Scientist: The target is elongation factor P from Actinomycetota.

Target sequence: MIEKRSMQFLYRDGADYVFMDDETYDQRNLAPAALGAAAQYLVEQATALILLFGEEVIGVELPAAVELVITETEPGVQGDRVSGARKPATLETGLVVQVPLFIESGERVKVDTRSGDYLSRA

Starting minibinder sequence: QFILVIPDEIFNRLMRLIEGAEGYTPAQRRRIRELARQLRELQRRGEMLSPRFKELFRELLRTAQ

The predicted pose of the binder on its target:
């Protein structure tokens, strides 16, 4: 009795994440506990595969990489593409990642959903 | 392509649900027990995002339907 449903994250309702089934358009509130760390990779309108066992949400499948916007980081160091030095950057979801020194606030970056690591500019 | 994310609490609850369920044949119960052992070991090691965990978890779900 296992189903995998493609669903779109619509918005937060208090602590809950409201998802809409892409086929039926039914909405479902998922508690933060049902998503765990996956919540840090979700932006509105993102699609995820929700795993159900009967009525129970038992997991979420996310793309291996997602694109997120940096909301805060130190000003970029122009030309420093060689050193390998990194700095923390806060993404729009609150996730903090280490990025190259040349990255600026407002940039869109790709992030690995398994490791939480910066992959590239988007 | 897609990464399976299962919070520990959800996994633990699912395991209790499956282990307490009725309607499995003896062969299914033996397979479920073996899969559960392997999945819990991977959970203990912090390897729930590994391809091995995903493969074994999918096998568990196929067996438990």
């Amino acid at each position: 009795m296992i189903e995998k449903r493609s669903m779109q994250f619509l918005y937060r309702d208090g602590a809950d994440y409201v998802f809409m089934d892409d086929e039926t358009y039914d909405q479902r509130n998922l508690a933060p506990a049902a998503l765990g760390a996956a919540a840090q990779y979700l932006v509105e309108q993102a699609t995820a595969l929700i795993l159900l066992f009967g009525e129970e949400v038992i997991g979420v499948e996310l793309p291996a990489a997602v694109e997120l916007v940096i909301t805060e980081t130190e000003p970029g160091v122009q030309g420093d593409r060689v050193s390998g030095a990194r700095k923390p950057a806060t993404l729009e979801t609150g996730l903090v990642v280490q990025v190259p020194l040349f990255i600026e606030s407002g940039e869109r970056v790709k992030v690995d959903t398994r490791s939480g690591d910066y992959l590239s500019r988007a | 392509q897609f990464i399976l994310v299962i919070p520990d609490e959800i996994f633990n609850r699912l395991m209790r649900l499956i282990e307490g369920a009725e309607g499995y044949t003896p062969a299914q119960r033996r397979r479920i027990r073996e899969l559960a052992r392997q999945l819990r070991e991977l959970q203990r090691r912090g390897e729930m995002l590994s391809p091995r965990f995903k493969e074994l978890f999918r096998e568990l779900l196929r067996t438990a339907q």

Colleague: All structures and binding outcomes here are computed predictions, not measurements.

Scientist: The first trial puts arginine in place of Leu4 on the binder's strand and lysine in place of Arg58 in its third helix. What happens?

Colleague: The starting design, our initial reference, cannot be placed reliably on the target, so its contacts are unknown. The pair underperforms it in silico, and with the placement still uncertain, no contact explains why.

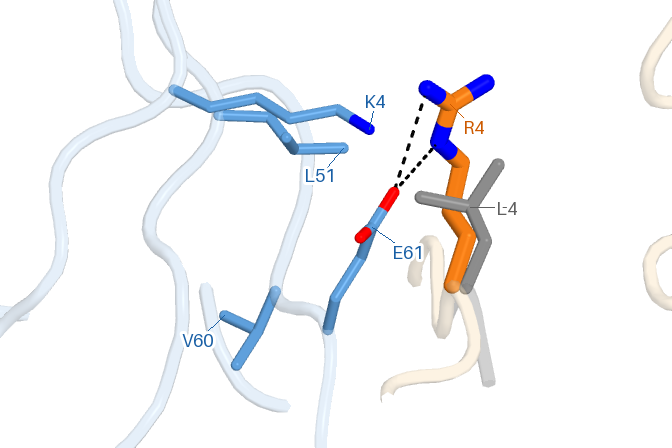
Arginine in place of binder Leu4 near target Lys4, Leu51 and Glu61, with the old side chain gray, the new one orange and target residues blue. Only one of the repeated predictions is pictured each time, with dashes for its possible hydrogen bonds; the text goes by what most predictions agree on, which may be fewer bonds.

Scientist: What about leucine in place of Ile6 and arginine in place of Gln65, both in binder loops?

Colleague: Again the old contacts are unknown. Computed binding goes down, and no dependable structure emerges to implicate either swap.

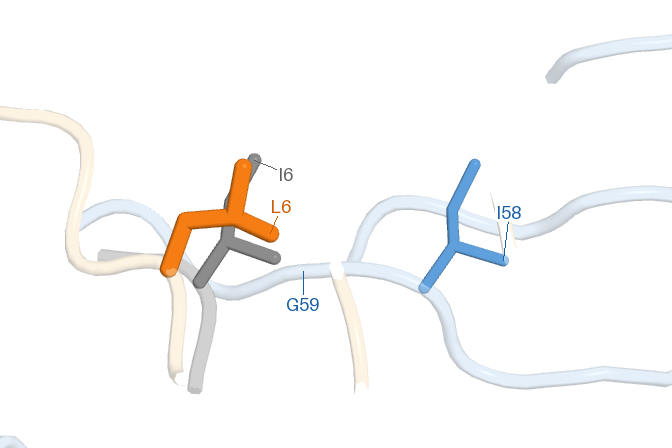
Leucine in place of binder Ile6, near target Ile58 and Gly59.

Scientist: And tryptophan in place of Phe2, on the binder's strand?

Colleague: Phe2 has no assignable partners. The modelled interaction gets much stronger, and this variant becomes the reference. The binder now has a defined position, with Trp2 against target Leu49, Glu61, Leu62 and Pro63. The larger ring probably covers enough of this mostly nonpolar patch to anchor the strand.

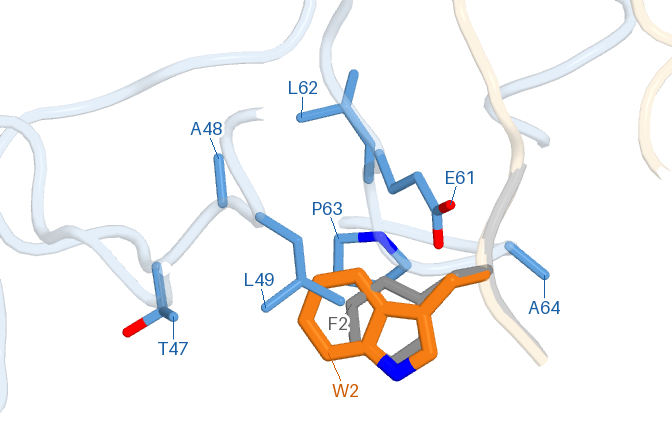
Tryptophan in place of binder Phe2, near target Leu49, Glu61, Leu62 and Pro63.

Scientist: How does aspartate in place of Pro7 fare, in the loop after that strand?

Colleague: Pro7 only grazes target Ala33 through Gly36. The calculation disfavors the swap. Asp7 brushes target Gly36 and Ala37, and the binder shifts. Its Trp2 and Val5 gain packing, but Ile10 leaves target Ala34 and Lys54 loses its salt bridge to target Glu61. Proline's rigidity may keep the binder aligned.

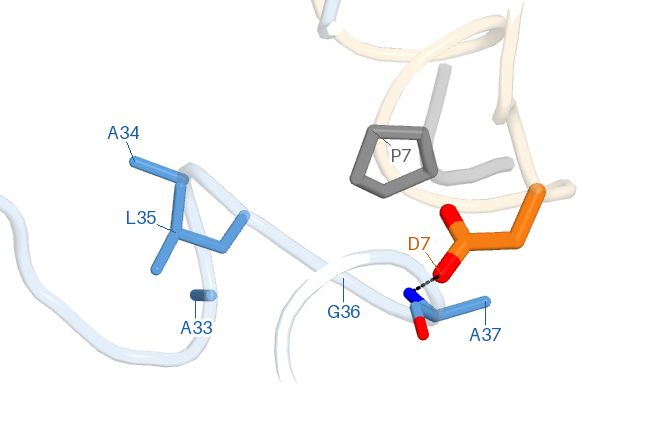
Aspartate in place of binder Pro7, near target Ala33 through Ala37.

Scientist: What about tryptophan in place of Pro7?

Colleague: The proline starts from the same light contacts. Computed binding drops sharply, and the binder no longer has a reliable position. Losing proline's constraint may again matter, perhaps compounded by bulk.

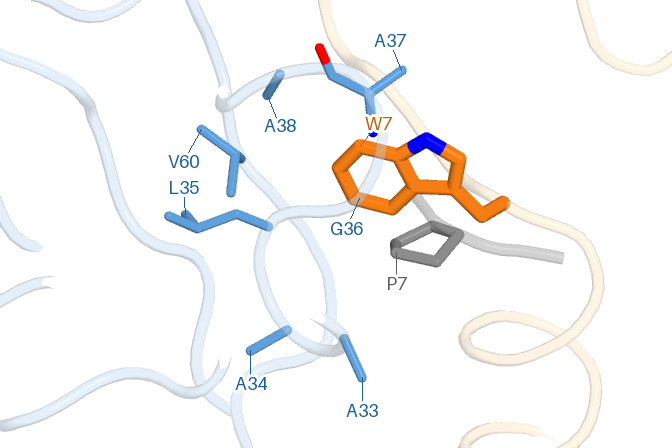
Tryptophan in place of binder Pro7, near target Ala33 through Ala38 and Val60.

Scientist: Suppose the binder has tryptophan in place of Ile3 and asparagine in place of Arg13?

Colleague: Ile3, on the strand, shares a backbone hydrogen bond with target Leu62 and rests against Ala64, Thr113 and Arg114. Arg13, in the binder's first helix, has no steady partner. The pair is predicted to be strongly deleterious, and the placement becomes uncertain. Crowding at position 3 is plausible, though neither swap is isolated.

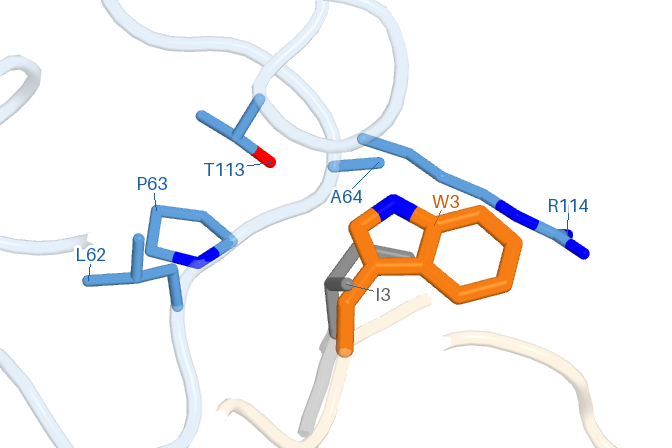
Tryptophan in place of binder Ile3, near target Leu62, Ala64, Thr113 and Arg114.

Scientist: And tryptophan in place of Gln1, at the binder's tip?

Colleague: Gln1 hydrogen-bonds to target Ala64, backbone to backbone. The modelled interaction gets weaker. Trp1 keeps that bond and adds packing there, and binder Arg58 gains a salt bridge to target Glu61, while binder Ile3 leaves target Thr113. These contacts do not clearly explain the decline.

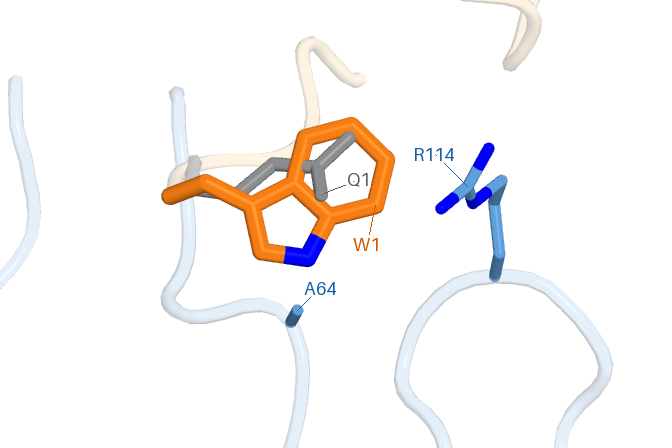
Tryptophan in place of binder Gln1, near target Ala64 and Arg114.

Scientist: What does valine in place of Pro51 do, in the binder's third helix?

Colleague: Pro51 lies against target Arg114. The swap is predicted to be neutral. Valine hardly reaches that arginine, suggesting the contact contributes little.

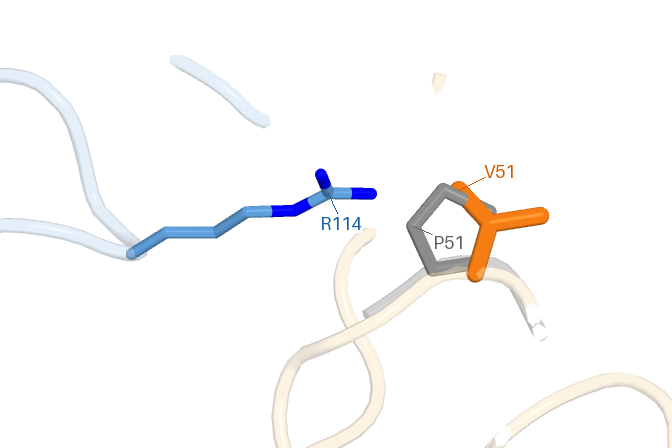
Valine in place of binder Pro51, near target Arg114.

Scientist: How about valine in place of Ile3 with phenylalanine in place of Leu49, a binder loop residue?

Colleague: Ile3 contacts target Leu62, Ala64, Thr113 and Arg114. Leu49 also touches Arg114 and hydrogen-bonds to it through its own backbone. This variant underperforms in silico. Val3 loses Thr113, Phe49 loses the hydrogen bond, and binder Ile10 and Phe57 leave target Ala34 and Ile58, respectively. The fit seems to loosen broadly, and either swap could be responsible.

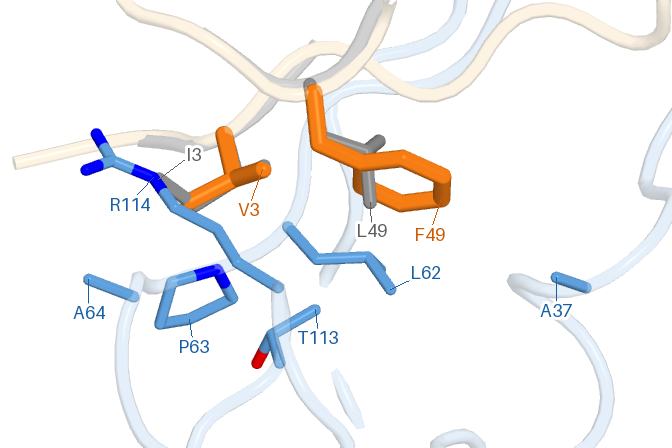
Valine in place of binder Ile3 and phenylalanine in place of Leu49, near target Leu62, Thr113 and Arg114.

Scientist: And histidine in place of the binder's Arg13?

Colleague: Arg13 has no lasting target contact in this reference. Computed binding stays about level. Histidine finds no partner either, which probably explains the indifference.

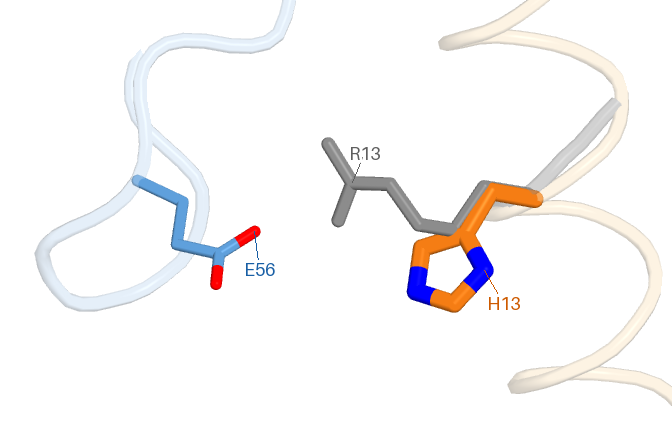
Histidine in place of binder Arg13, near target Glu56.

Scientist: Next door in that helix, what about arginine in place of Leu14?

Colleague: Leu14 sits against target Phe53 and Ile58. The calculation favors the swap, so it joins the reference. Arg14 gives up Ile58 but keeps Phe53 and forms a salt bridge with target Glu56. Its hydrocarbon stem and charged tip likely suit this boundary between nonpolar and acidic surface.

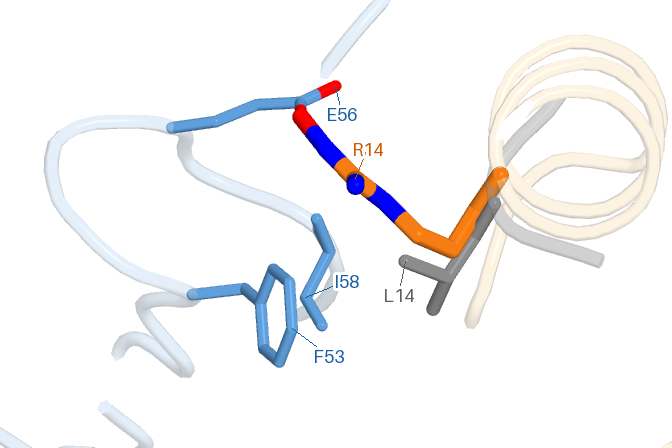
Arginine in place of binder Leu14, near target Phe53, Glu56 and Ile58.

Scientist: What follows from valine in place of Pro7 and threonine in place of Gln65?

Colleague: Binder Pro7 skims target Ala33 through Gly36, and the binder's terminal Gln65 touches target Ile2. The modelled interaction gets far weaker, with no trustworthy placement. That fits the other Pro7 replacements, although Thr65 may contribute.

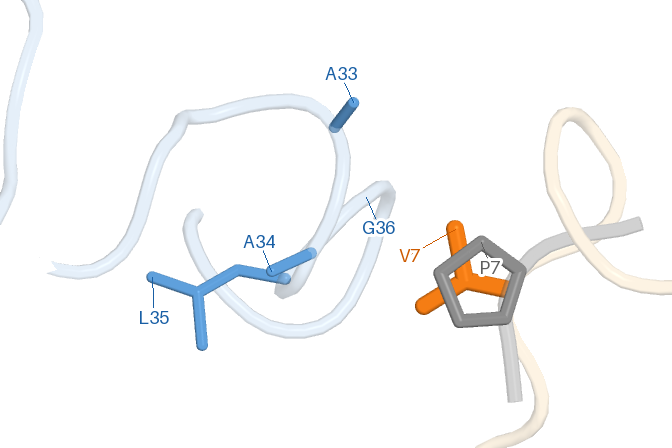
Valine in place of binder Pro7, near target Ala33 through Gly36.

Scientist: And leucine in place of Val5 on the binder's strand, with alanine in place of Lys54 in its third helix?

Colleague: Val5 touches target Ala38 and pairs with the backbone of Val60, while Lys54 forms a salt bridge with target Glu61. The combination is predicted to be neutral, so the reference stands. Leu5 keeps valine's contacts and adds target Leu62, but Ala54 loses the bridge, and contacts around the binder's first helix rearrange. Gains and losses may cancel, or each may be small.

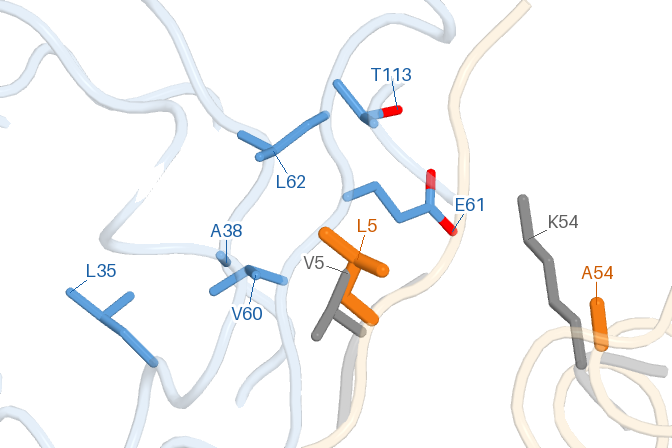
Leucine in place of binder Val5 and alanine in place of Lys54, near target Ala38, Val60, Glu61 and Leu62.

Scientist: How does tyrosine in place of the binder's Arg58 compare?

Colleague: Arg58 forms a salt bridge with target Glu61 but lies close to the positive target Lys4. Computed binding goes up, and the swap is carried forward. Tyr58 lies against target Leu51 and Glu61 and hydrogen-bonds to the latter, while binder Gln65 reaches target Met1. Tyrosine probably relieves charge repulsion and adds packing while keeping a polar link.

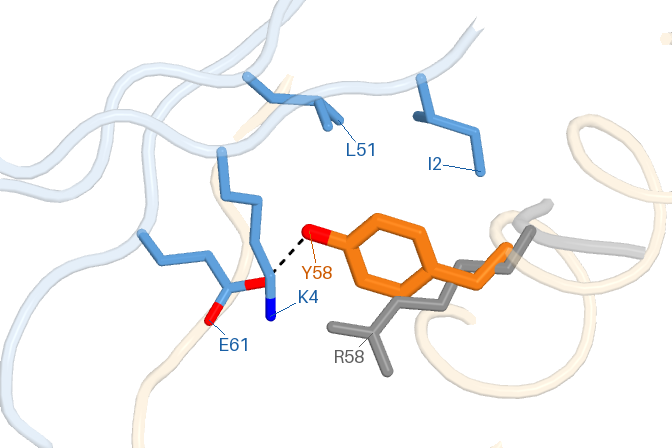
Tyrosine in place of binder Arg58, near target Lys4, Leu51 and Glu61.

Scientist: What about phenylalanine in place of Val5 together with valine in place of Ile6?

Colleague: Binder Val5 contacts target Ala38 and Val60, while Ile6 just brushes target Ile58 and Gly59. The pair outperforms the reference in silico and replaces it. Phe5 keeps the Val60 backbone bond and nestles among target Ala37, Ala38, Tyr41, Leu62 and Thr113, whereas Val6 only grazes Ile58. Binder Ile3 loses Thr113, and binder Tyr58 trades packing against target Glu61 for Lys4. Filling that largely nonpolar pocket is the likely benefit, but the swaps are not separated.

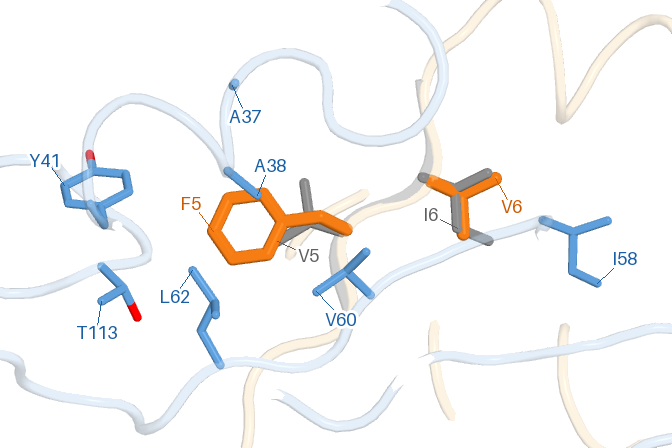
Phenylalanine in place of binder Val5 and valine in place of Ile6, near target Ala38, Tyr41, Ile58 and Leu62.

Scientist: And methionine in place of the binder's Gln1?

Colleague: Gln1 has its backbone bond to target Ala64. The calculation strongly disfavors the swap. The methionine's backbone bonds instead to target Glu61 and Leu62, and the residue leans on Arg114, while binder Tyr58 leaves target Lys4. The binder's tip may be out of alignment, though these contacts do not show why methionine would cause that.

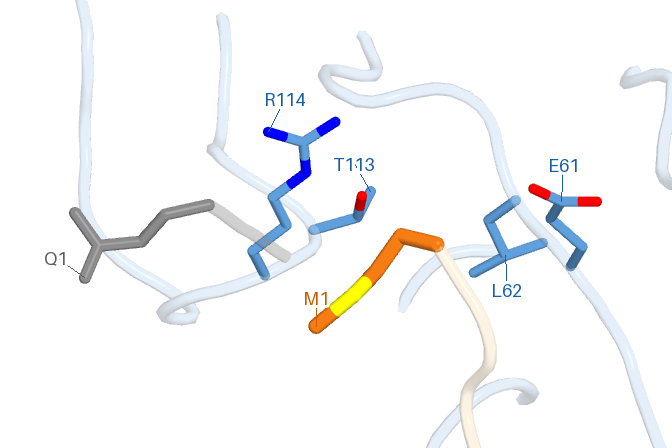
Methionine in place of binder Gln1 near target Glu61, Leu62 and Arg114, with the old binder overlaid on the new pose.

Scientist: What does alanine in place of Lys54 do alone?

Colleague: Binder Lys54 pairs with target Glu61. Computed binding is essentially unchanged. The salt bridge disappears, as does binder Tyr58's contact with target Lys4. The bridge may be worth little because water competes for both charges.

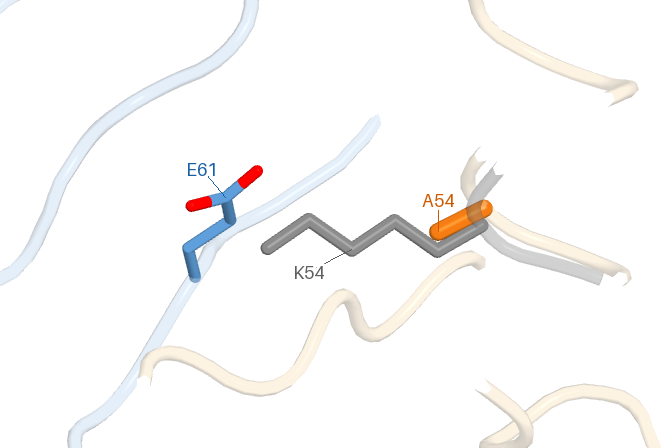
Alanine in place of binder Lys54, near target Glu61.

Scientist: Suppose the binder's strand carries phenylalanine in place of Ile3 and lysine in place of Phe5?

Colleague: Ile3 bonds to target Leu62 and touches Ala64 and Arg114, and Phe5 fills the pocket by target Tyr41. The pair is predicted to be highly deleterious. The strand slides by two residues: Phe3 takes over the pocket and the bond to target Val60, while Lys5 scarcely meets target Gly36 and Ala37. Binder Gln1 moves from target Ala64 to Leu62, and binder Trp2 leaves Leu49 and Leu62 for target Lys4. The pocket apparently prefers a ring to a charge, even at the cost of displacing the tryptophan.

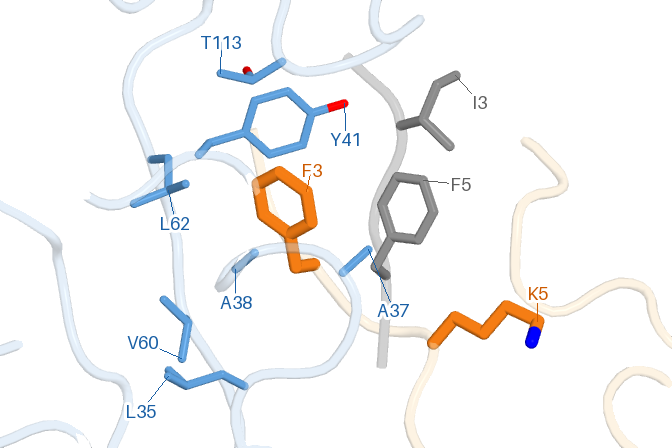
Phenylalanine in place of binder Ile3 and lysine in place of Phe5 near target Ala38, Tyr41 and Leu62, with the old binder overlaid on the new pose.

Scientist: And threonine in place of Ile3?

Colleague: Binder Ile3 starts with the same partners, target Leu62, Ala64 and Arg114. The modelled interaction holds about steady, and the reference stays. Thr3 keeps Leu62 and Arg114 and exchanges Ala64 for packing and a hydrogen bond with target Thr113. Branched like isoleucine, it may offset its smaller size with that bond.

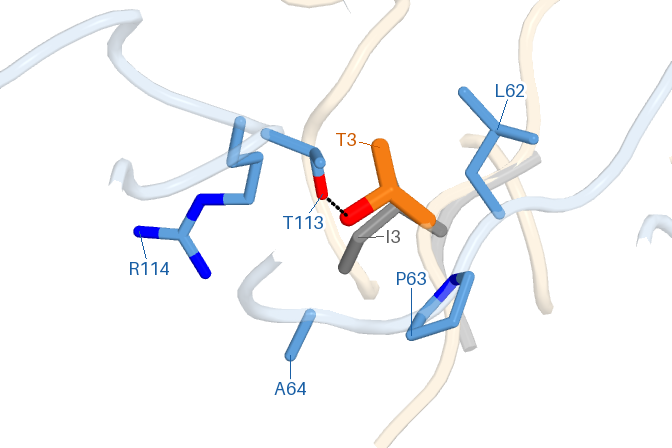
Threonine in place of binder Ile3, near target Leu62, Thr113 and Arg114.

Scientist: Which design comes out best overall?

Colleague: The one carrying Trp2, Phe5, Val6, Arg14 and Tyr58, which far outperforms the start in silico and has a confidently predicted interface.

Its sequence: QWILFVPDEIFNRRMRLIEGAEGYTPAQRRRIRELARQLRELQRRGEMLSPRFKELFYELLRTAQ

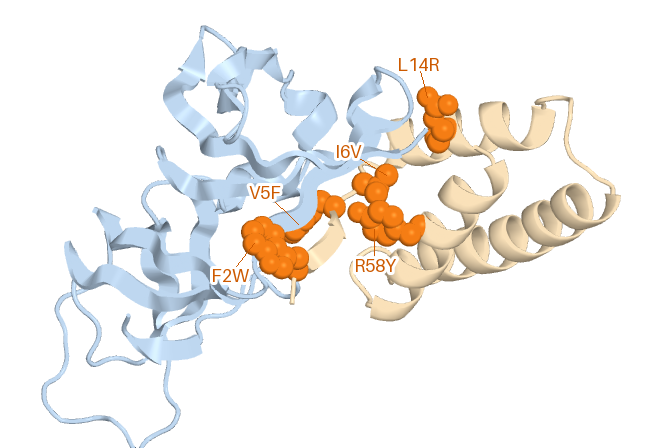
The final complex, with the target pale blue, the binder pale orange and side chains that differ from the start as orange spheres.

Scientist: So what does this target want from a binder?

Colleague: The predictions favor a strand whose backbone pairs with target Val60, Leu62 and Ala64. Tryptophan at binder position 2 anchors it over target Leu49 and Pro63. Phenylalanine at 5, favored together with valine at 6, fills the pocket by target Tyr41, and position 3 accepts isoleucine or threonine. From the binder's helices, the predictions favor arginine at 14 beside target Phe53 and Glu56, and uncharged, aromatic tyrosine at 58 between target Lys4 and Glu61. The binder tolerates histidine at 13, valine at 51 and alanine at 54 in the backgrounds tried. The calculations disfavor replacing its Pro7 or Gln1, and combinations that put a bulky ring at 3 or a charge at 5.